Mutating a minibinder against a DinB family protein

The target is a DinB family protein from Thermaceae.

Target sequence: MDKAELKRIIAAHDWLWAQWWPALLTLSPQQARQAVGGSFPSLSATTAHMVWAEAAWLERLRGRAPMPAPAHPADLEGLYGLWQQIAAERQDWLEHADPDARITYTYSGGTATNTVAEIVLHFISHAHFHRGQLASQMRLLGLQPPSVHLIGFFRL

Starting binder sequence: QYETVEEAAESAIEKLLKVARKHGEEEEFYELLNKYAPYLTLEQWEDLEEIVEEYVEFDESIEHLKAHLEEFFEFVVKEYEENN

Predicted starting complex, target first:
């Protein structure tokens, strides 16, 4: 994967977020916090995890240890603000990124080494896995989730 | 994905107790599992395994994991009671 391809798949990921944030930001606090099922049982809990996961991967890509997630997630507006900061910092990092560079990082399971390209593919895939969970949670609340997938961006 | 509740439970329990042992909290987590295990469906055991895997991946605090599990298990019990 070259740098132009890396930038393009990141743009697709952010295009998906651009569809999802408006849907999430229209939720009432009660809708956002209501437990309806899954590993992160509410829309706000699932979204909080997704934002913190993106933050954690960015810190690892930058050669830093991730900051711990707070025990209680921020509201969705706070999470959106945090995500905007993370996305802006990721774009700055991306200007100097090498898709083939090898990143060594620690996690609770030990030490691992992966390429930049592998890490980027992972956090994009991880986010979209959780978007499937968000869609199911929205339907359980009687809400209509965004119907968007990566292939939609590549058709533009 | 597991074929049986027992297989899913064994996998999730092993992973959670491994984390608990690392933090010197195995007995507390074992008691937590004993309290809630009868209420979990196969899918909810898979959800629990995912919670533990995400915790391991991102080096989250044990306090954050405990808060997450409390919320998860509260929902599990509520759903069991509504369906039984």
């Amino acid at each position: 994967m070259d740098k132009a391809e890396l930038k393009r798949i990141i743009a697709a990921h952010d295009w998906l977020w651009a569809q999802w944030w408006p849907a999430l930001l229209t939720l009432s606090p009660q809708q956002a916090r209501q437990a309806v099922g899954g590993s992160f049982p509410s829309l706000s809990a699932t979204t909080a995890h997704m934002v913190w996961a993106e933050a954690a991967w960015l810190e690892r890509l930058r050669g830093r240890a991730p900051m711990p997630a707070p025990a209680h997630p921020a509201d969705l507006e706070g999470l959106y603000g945090l995500w905007q900061q993370i996305a802006a910092e990721r774009q700055d990092w991306l200007e100097h990124a090498d898709p083939d560079a090898r990143i060594t990082y620690t996690y609770s399971g030990g030490t691992a080494t992966n390429t930049v390209a592998e890490i980027v593919l992972h956090f994009i895939s991880h986010a979209h896995f959780h978007r499937g969970q968000l869609a199911s949670q929205m339907r359980l609340l009687g809400l209509q989730p965004p119907s968007v997938h990566l292939i939609g961006f590549f058709r533009l | 994905q597991y074929e049986t509740v027992e297989e899913a439970a064994e996998s999730a329990i092993e992973k959670l107790l491994k984390v608990a042992r690392k933090h010197g909290e195995e007995e507390e987590f074992y008691e937590l599992l004993n309290k809630y295990a009868p209420y979990l469906t196969l899918e909810q055991w898979e959800d629990l395994e995912e919670i533990v895997e995400e915790y391991v991946e991102f080096d989250e605090s044990i306090e954050h994991l405990k808060a997450h599990l409390e919320e998860f298990f509260e929902f599990v019990v509520k759903e069991y009671e509504e369906n039984n």

Every structure and every effect on binding here is a computational prediction, not a measurement.

Round 1. Binder D47 touches target G38 and S39, binder A67 grazes target A71, and binder F75 rests on target A35, V36 and G37. How would you describe the impact of D47L, A67G and F75M on binding?

Result: Strongly negative, by prediction. The variant cannot be placed reliably, so no contacts explain the loss. The starting binder remains the working design, the base for each round until something beats it.

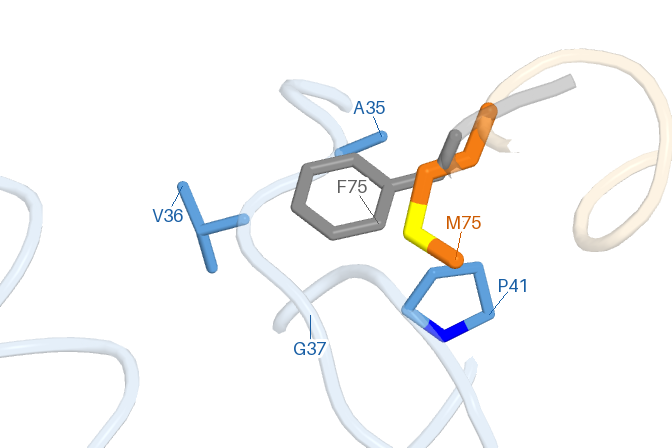
F75M beside target A35, V36, G37 and P41, with the old side chain gray, the new one orange and target residues blue. Here and below, any dashes link polar atoms that lie close in one sampled model; a bond that most other predictions lack is treated as absent in the text.

Round 2. Near binder D47, E50 hydrogen-bonds to target S39 and Q133, while binder E54 bonds to target H49, H126 and H130. Are D47Y, E50H and E54M worth making?

Result: Probably not; binding is predicted to fall sharply. No dependable pose emerges, possibly because both glutamates' hydrogen-bond networks are disrupted.

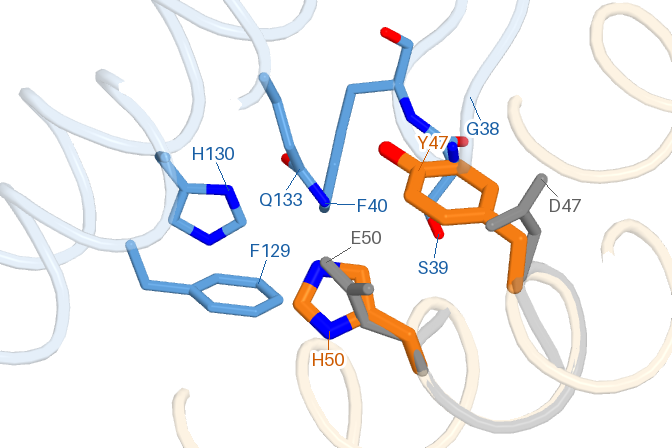
D47Y and E50H laid onto the working design's pose, near target S39, F129 and Q133.

Round 3. Binder V56 lies against target Y107 and S108, and binder H64 bonds to the backbone of target P70. Are V56E and H64Y together affinity-enhancing, affinity-reducing or affinity-neutral?

Result: Affinity-reducing, as modelled. Binder Y64 meets target A69 and A71, and binder E57 gains a salt bridge to target R60. However, binder positions 56 and 59 both lose target Y107, which may outweigh those gains.

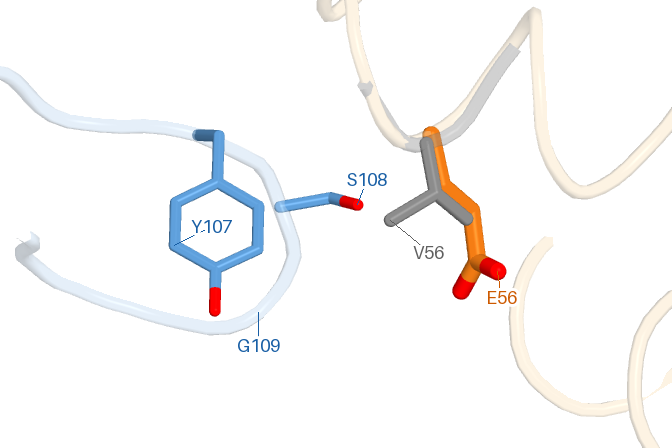
V56E beside target Y107, S108 and G109.

Round 4. Binder L40 has no steady target contact, V56 touches target Y107 and S108, and binder H68 meets target F40 and bonds to the S39 backbone. Is this binder improved by L40M, V56L and H68Q?

Result: It appears not; predicted binding worsens. Binder Q68 keeps target F40 but drops the hydrogen bond, and binder L56 and D59 lack contact with target Y107. Either loss could matter.

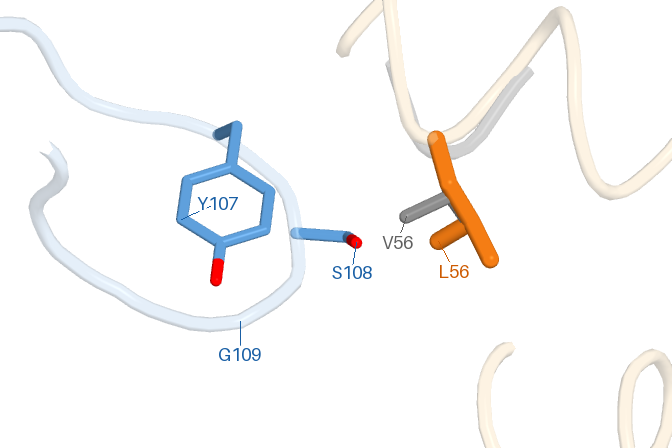
V56L beside target Y107, S108 and G109.

Round 5. Binder D47 touches target G38 and S39, binder E54 bonds to the target's histidines, and binder H64 to target P70. Do D47T, E54H and H64W cost us anything in binding?

Result: Yes, a large loss is predicted, with no trustworthy pose. Histidine may be a poor substitute for a carboxylate that accepts hydrogen bonds from other histidines.

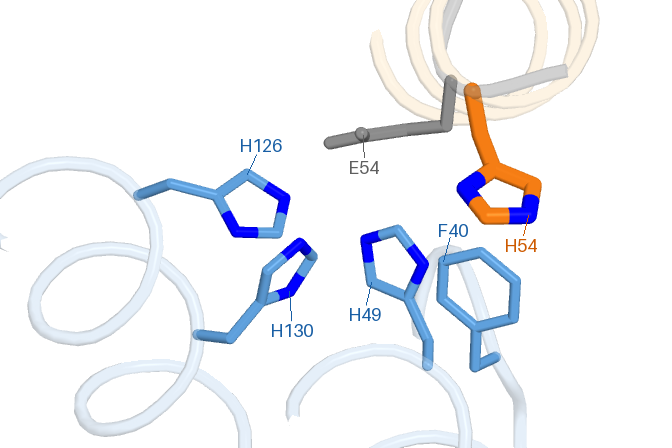
E54H among target F40, H49, H126 and H130.

Round 6. Binder E50 bonds to target S39 and Q133, binder Y55 brushes target S108, and binder F58 nestles among target H49, A53, A56, W57 and H126. Should I worry that E50F, Y55E and F58R might wreck binding?

Result: Yes, binding is predicted to worsen greatly, and the placement is uncertain. Putting a charge into the largely nonpolar pocket around binder F58 is one plausible cause.

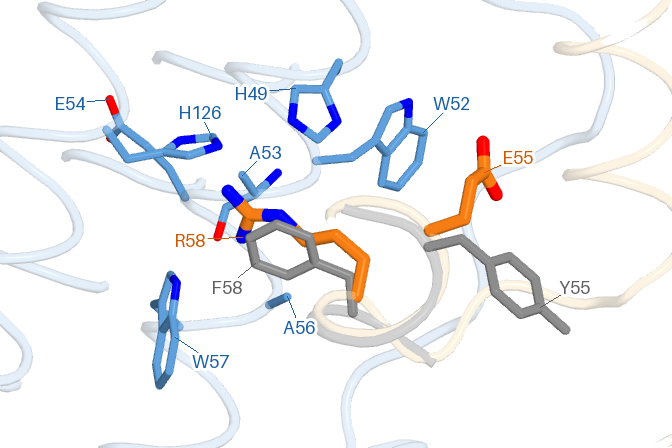
F58R and Y55E laid onto the working design's pose, near target H49, A53, W57 and H126.

Round 7. Binder D47 sits on target G38 and S39, and binder F75 on target A35 through G37. How would you describe the impact of D47N and F75Y?

Result: Negative, going by the prediction. Both positions keep their contacts, and binder Y75 adds a hydrogen bond to the target V36 backbone. The contacts do not explain the decline.

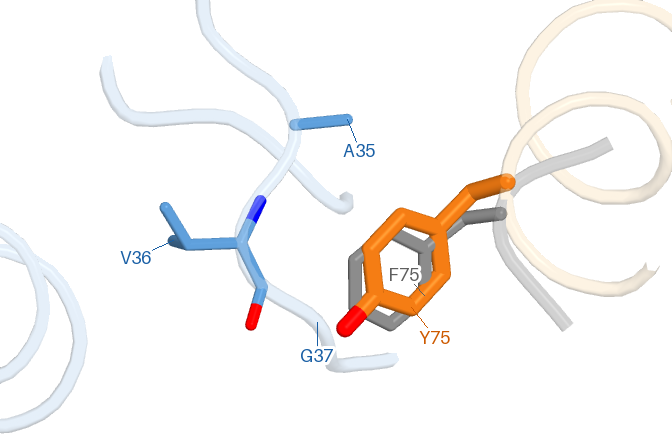
F75Y beside target A35, V36 and G37.

Round 8. Binder E14, in the first helix, has no lasting target contact, and binder E60, in a loop, only skims target H49 and A69. Are E14S and E60F worth making?

Result: Probably, yes. A gain in binding is predicted, and both mutations enter the working design. Binder F60 settles against target W52 and A69, while binder S14 still has no steady partner. An aromatic ring probably suits this nonpolar patch better than a carboxylate, although neither mutation is tried alone.

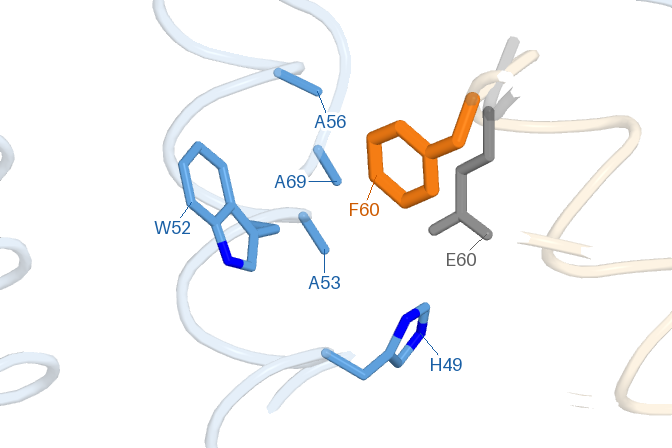
E60F beside target H49, W52, A56 and A69.

Round 9. Binder H23 has no steady target contact, F60 touches target W52 and A69, and binder F75 covers target A35 through G37. How would you categorise H23N, F60M and F75W for affinity?

Result: Strongly affinity-reducing, as computed. Binder N23 remains without a partner, W75 adds target P41, and binder M60 keeps only target W52. Losing the flat ring at binder position 60 may hurt, as may the extra bulk at 75.

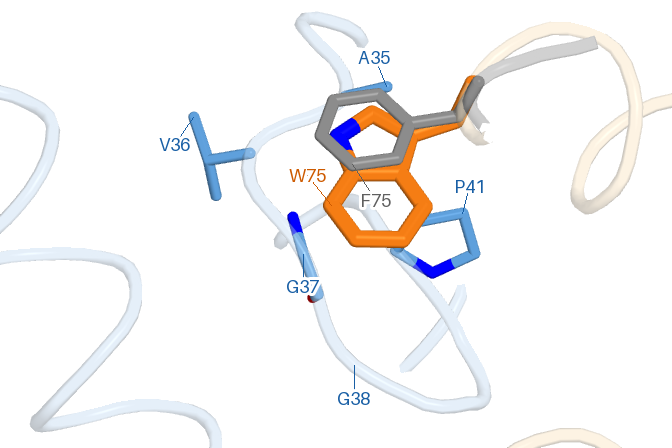
F75W beside target A35 through G38 and P41.

Round 10. Binder E50 bonds to target S39 and Q133, binder F58 fills the pocket by target W57, and binder H64 contacts target A69 and P70. Is the binder improved by E50Q, F58Y and H64W?

Result: It appears not; modelled binding worsens. Binder Q50 keeps its partners, and W64 touches target F40 and A69 without the P70 bond. Binder Y58 bonds to target W57, H122 and H126, while binder E57 loses its packing on target W57 and its bond to H122. The new hydroxyl may compete with that neighbouring glutamate.

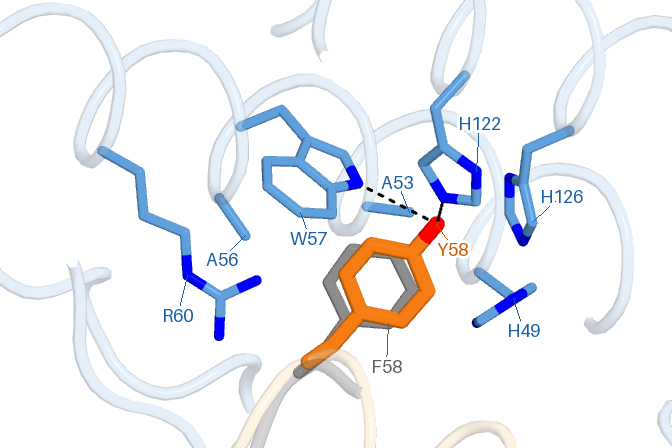
F58Y among target H49, W57, H122 and H126.

Round 11. Binder H64 touches target A69 and bonds to P70, while binder F75 lies along target A35 through G37. Do H64Y and F75Y cost us anything?

Result: Yes, much binding is expected to be lost. Binder Y75 gains a bond to the target V36 backbone, but binder Y64 retains only target A69. The missing P70 bond may contribute, though it hardly explains so large a drop.

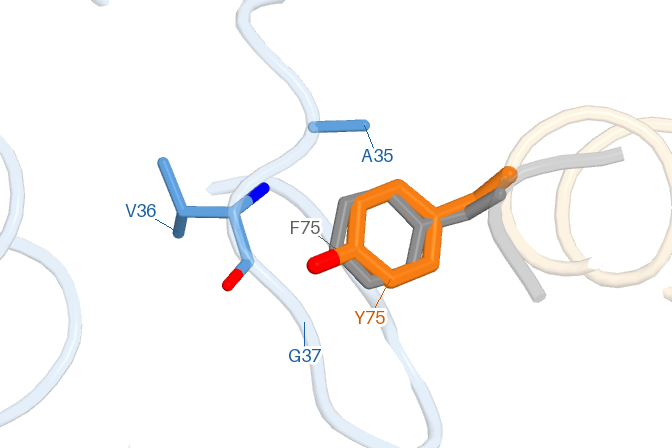
F75Y against target A35, V36 and G37.

Round 12. Binder F58 occupies its pocket, H68 contacts target S39 and F40, and binder E71 leans on target P41. Should I worry about F58K, H68V and E71L?

Result: Yes, far weaker binding is predicted, without a reliable pose. A charge in the pocket is again a suspect, though the other mutations could share the blame.

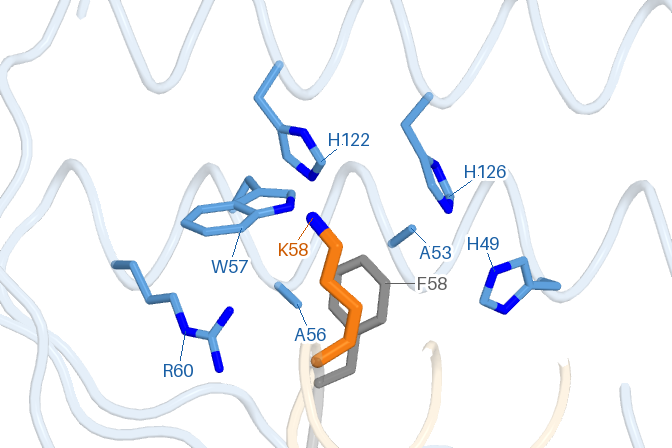
F58K laid onto the working design's pose, near target H49, A53, A56 and W57.

Round 13. Binder V56 touches target Y107 and S108, and binder H64 touches target A69 and P70. What is the impact of V56L and H64Y?

Result: Strongly negative, the prediction says. Binder L56 holds target S108 but not Y107, and binder Y64 holds target A69 but not P70. Binder K22 and E57 also lose bonds to target S108 and H122, respectively, suggesting that the longer leucine unsettles its surroundings.

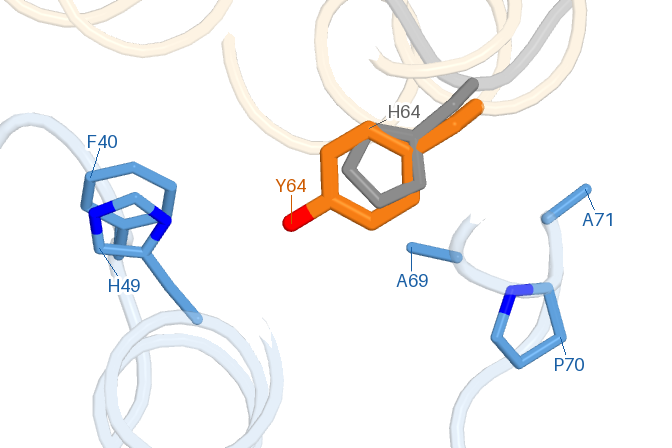
H64Y beside target F40, A69, P70 and A71.

Round 14. Binder V56 and D59 both rest on target Y107 and S108, and binder F60 on target W52 and A69. Are V56L, D59N and F60Y worth making?

Result: Probably not; binding is predicted to fall. Binder L56 loses target Y107, and binder N59 merely brushes target R60, P66 and P68. Binder Y60 trades target W52 for a bond to H49, and binder E57 loses target H122. The new bond may not repay the lost packing.

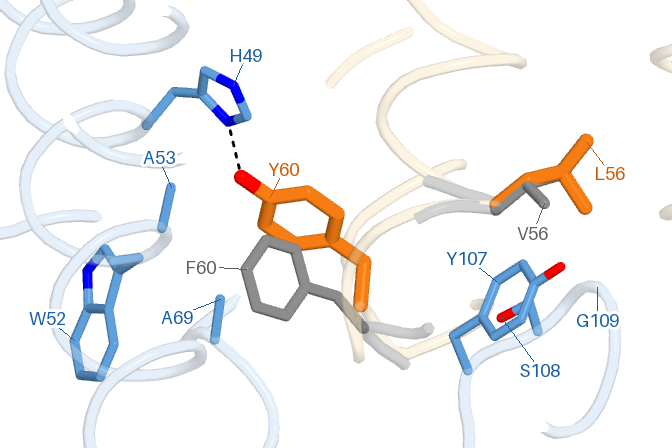
F60Y and V56L with target H49, W52, A69, Y107 and S108.

Round 15. Binder I51 touches target S39, and binder F58 fills the pocket lined by target H49, A53, A56 and W57. How would you categorise I51V and F58Q?

Result: Strongly affinity-reducing, by prediction. Binder V51 still reaches target S39, but binder Q58 only touches target A53 and bonds to W57. Even an uncharged polar side chain seems a poor replacement for the ring.

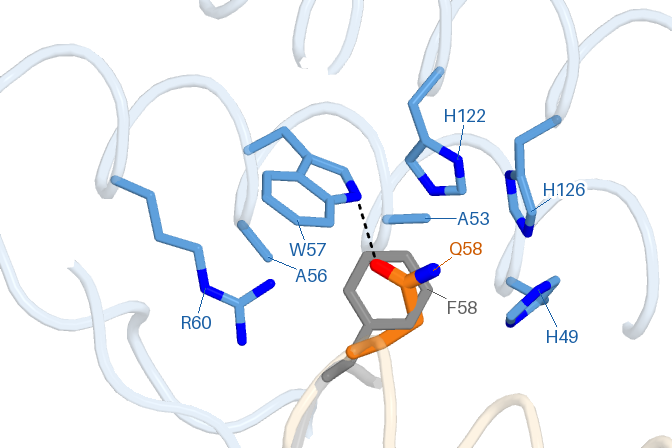
F58Q among target H49, A53, A56 and W57.

Round 16. Binder H64 and H68 bond to the backbones of target P70 and S39, respectively, and binder F75 covers target A35 through G37. Is the binder improved by H64Y, H68R and F75Y?

Result: It appears so, with a large predicted gain, and all three join the working design. Binder Y64 touches target A69, while binder R68 lies on target F40 and bonds to the A71 backbone. Binder Y75 adds target P41 and a V36 backbone bond. Elsewhere, binder F60 gains target A56 and P68, and binder F72 gains target S39.

Round 11 differs only in lacking H68R, so arginine makes the difference alongside these tyrosines. Its long side chain may bridge two target loops and seat the binder more snugly.

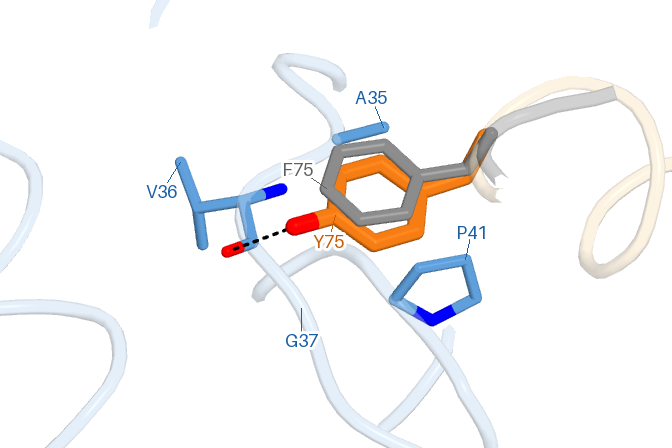
F75Y beside target A35, V36, G37 and P41.

Round 17. Binder E57 bonds to target W57, H122 and R60, and binder F60 contacts target W52, A56, P68 and A69. Do E57D and F60Y cost us anything?

Result: Yes, a loss of binding is predicted. Binder D57 keeps only its backbone bond to target R60, and binder Y60 touches just target H49 and A69. Aspartate is probably too short, and the hydroxyl may draw the ring off its nonpolar patch.

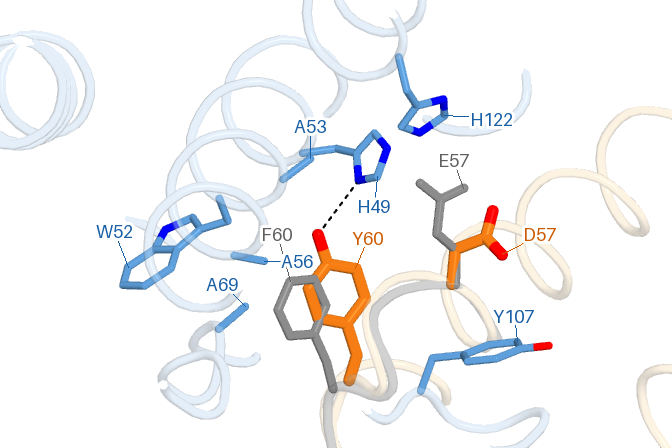
F60Y and E57D with target H49, W52, A69 and H122.

Round 18. Binder E50 bonds to target S39 and Q133 and lies against F129, while binder F72 touches target S39. Should I worry about E50N and F72N?

Result: Yes, binding is predicted to worsen greatly. Binder N50 retains only target S39, binder N72 bonds to that residue's backbone, and binder K22 loses a bond to target S108. Shorter reach at binder position 50 and lost bulk at 72 may both contribute.

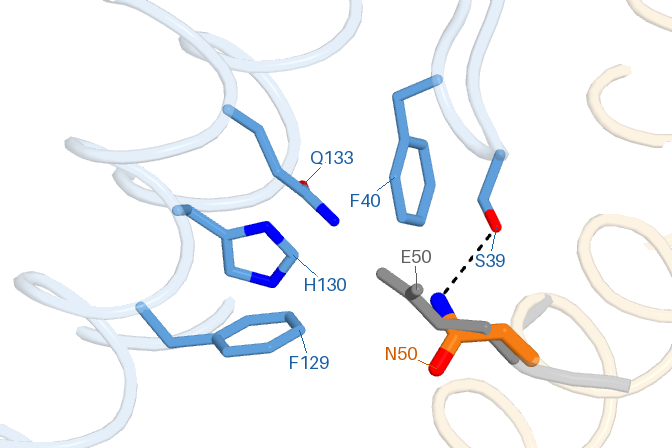
E50N beside target S39, F129 and Q133.

The best design overall comes from round 16. It carries E14S, E60F, H64Y, H68R and F75Y, and is predicted to bind far better than the start.

Final binder sequence: QYETVEEAAESAISKLLKVARKHGEEEEFYELLNKYAPYLTLEQWEDLEEIVEEYVEFDFSIEYLKARLEEFFEYVVKEYEENN

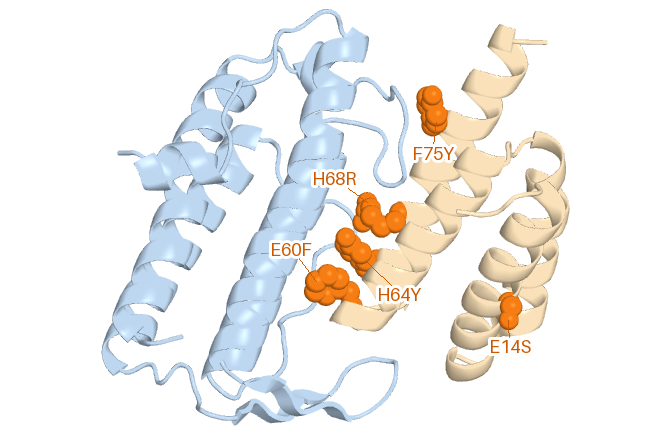
The final complex, with the target pale blue, the binder pale orange and side chains that differ from the start as orange spheres.

What does this target want from a binder? Because the mutations come in groups, most single-position preferences are inferences. On the binder's third helix, the predictions favor long acidic side chains: E50 for target S39 and Q133, E54 for target H49, H126 and H130, and E57 for target W57 and H122. They also favor keeping binder D47 against target G38 and S39, and compact binder V56 against target Y107 and S108.

Phenylalanine is favored at binder position 58, in the pocket by target A53 and W57, and at binder position 60, on the patch around target W52. On the binder's fourth helix, the favored set is Y64, R68, F72 and Y75, with the arginine spanning target F40 and A71.

The predictions argue against charged or polar replacements at binder position 58, tyrosine or methionine at 60, leucine or glutamate at 56, shorter side chains at 50 and 57, and the tyrosines at 64 and 75 without R68. An added hydrogen bond alone is no promise of better predicted binding, particularly when existing packing is lost.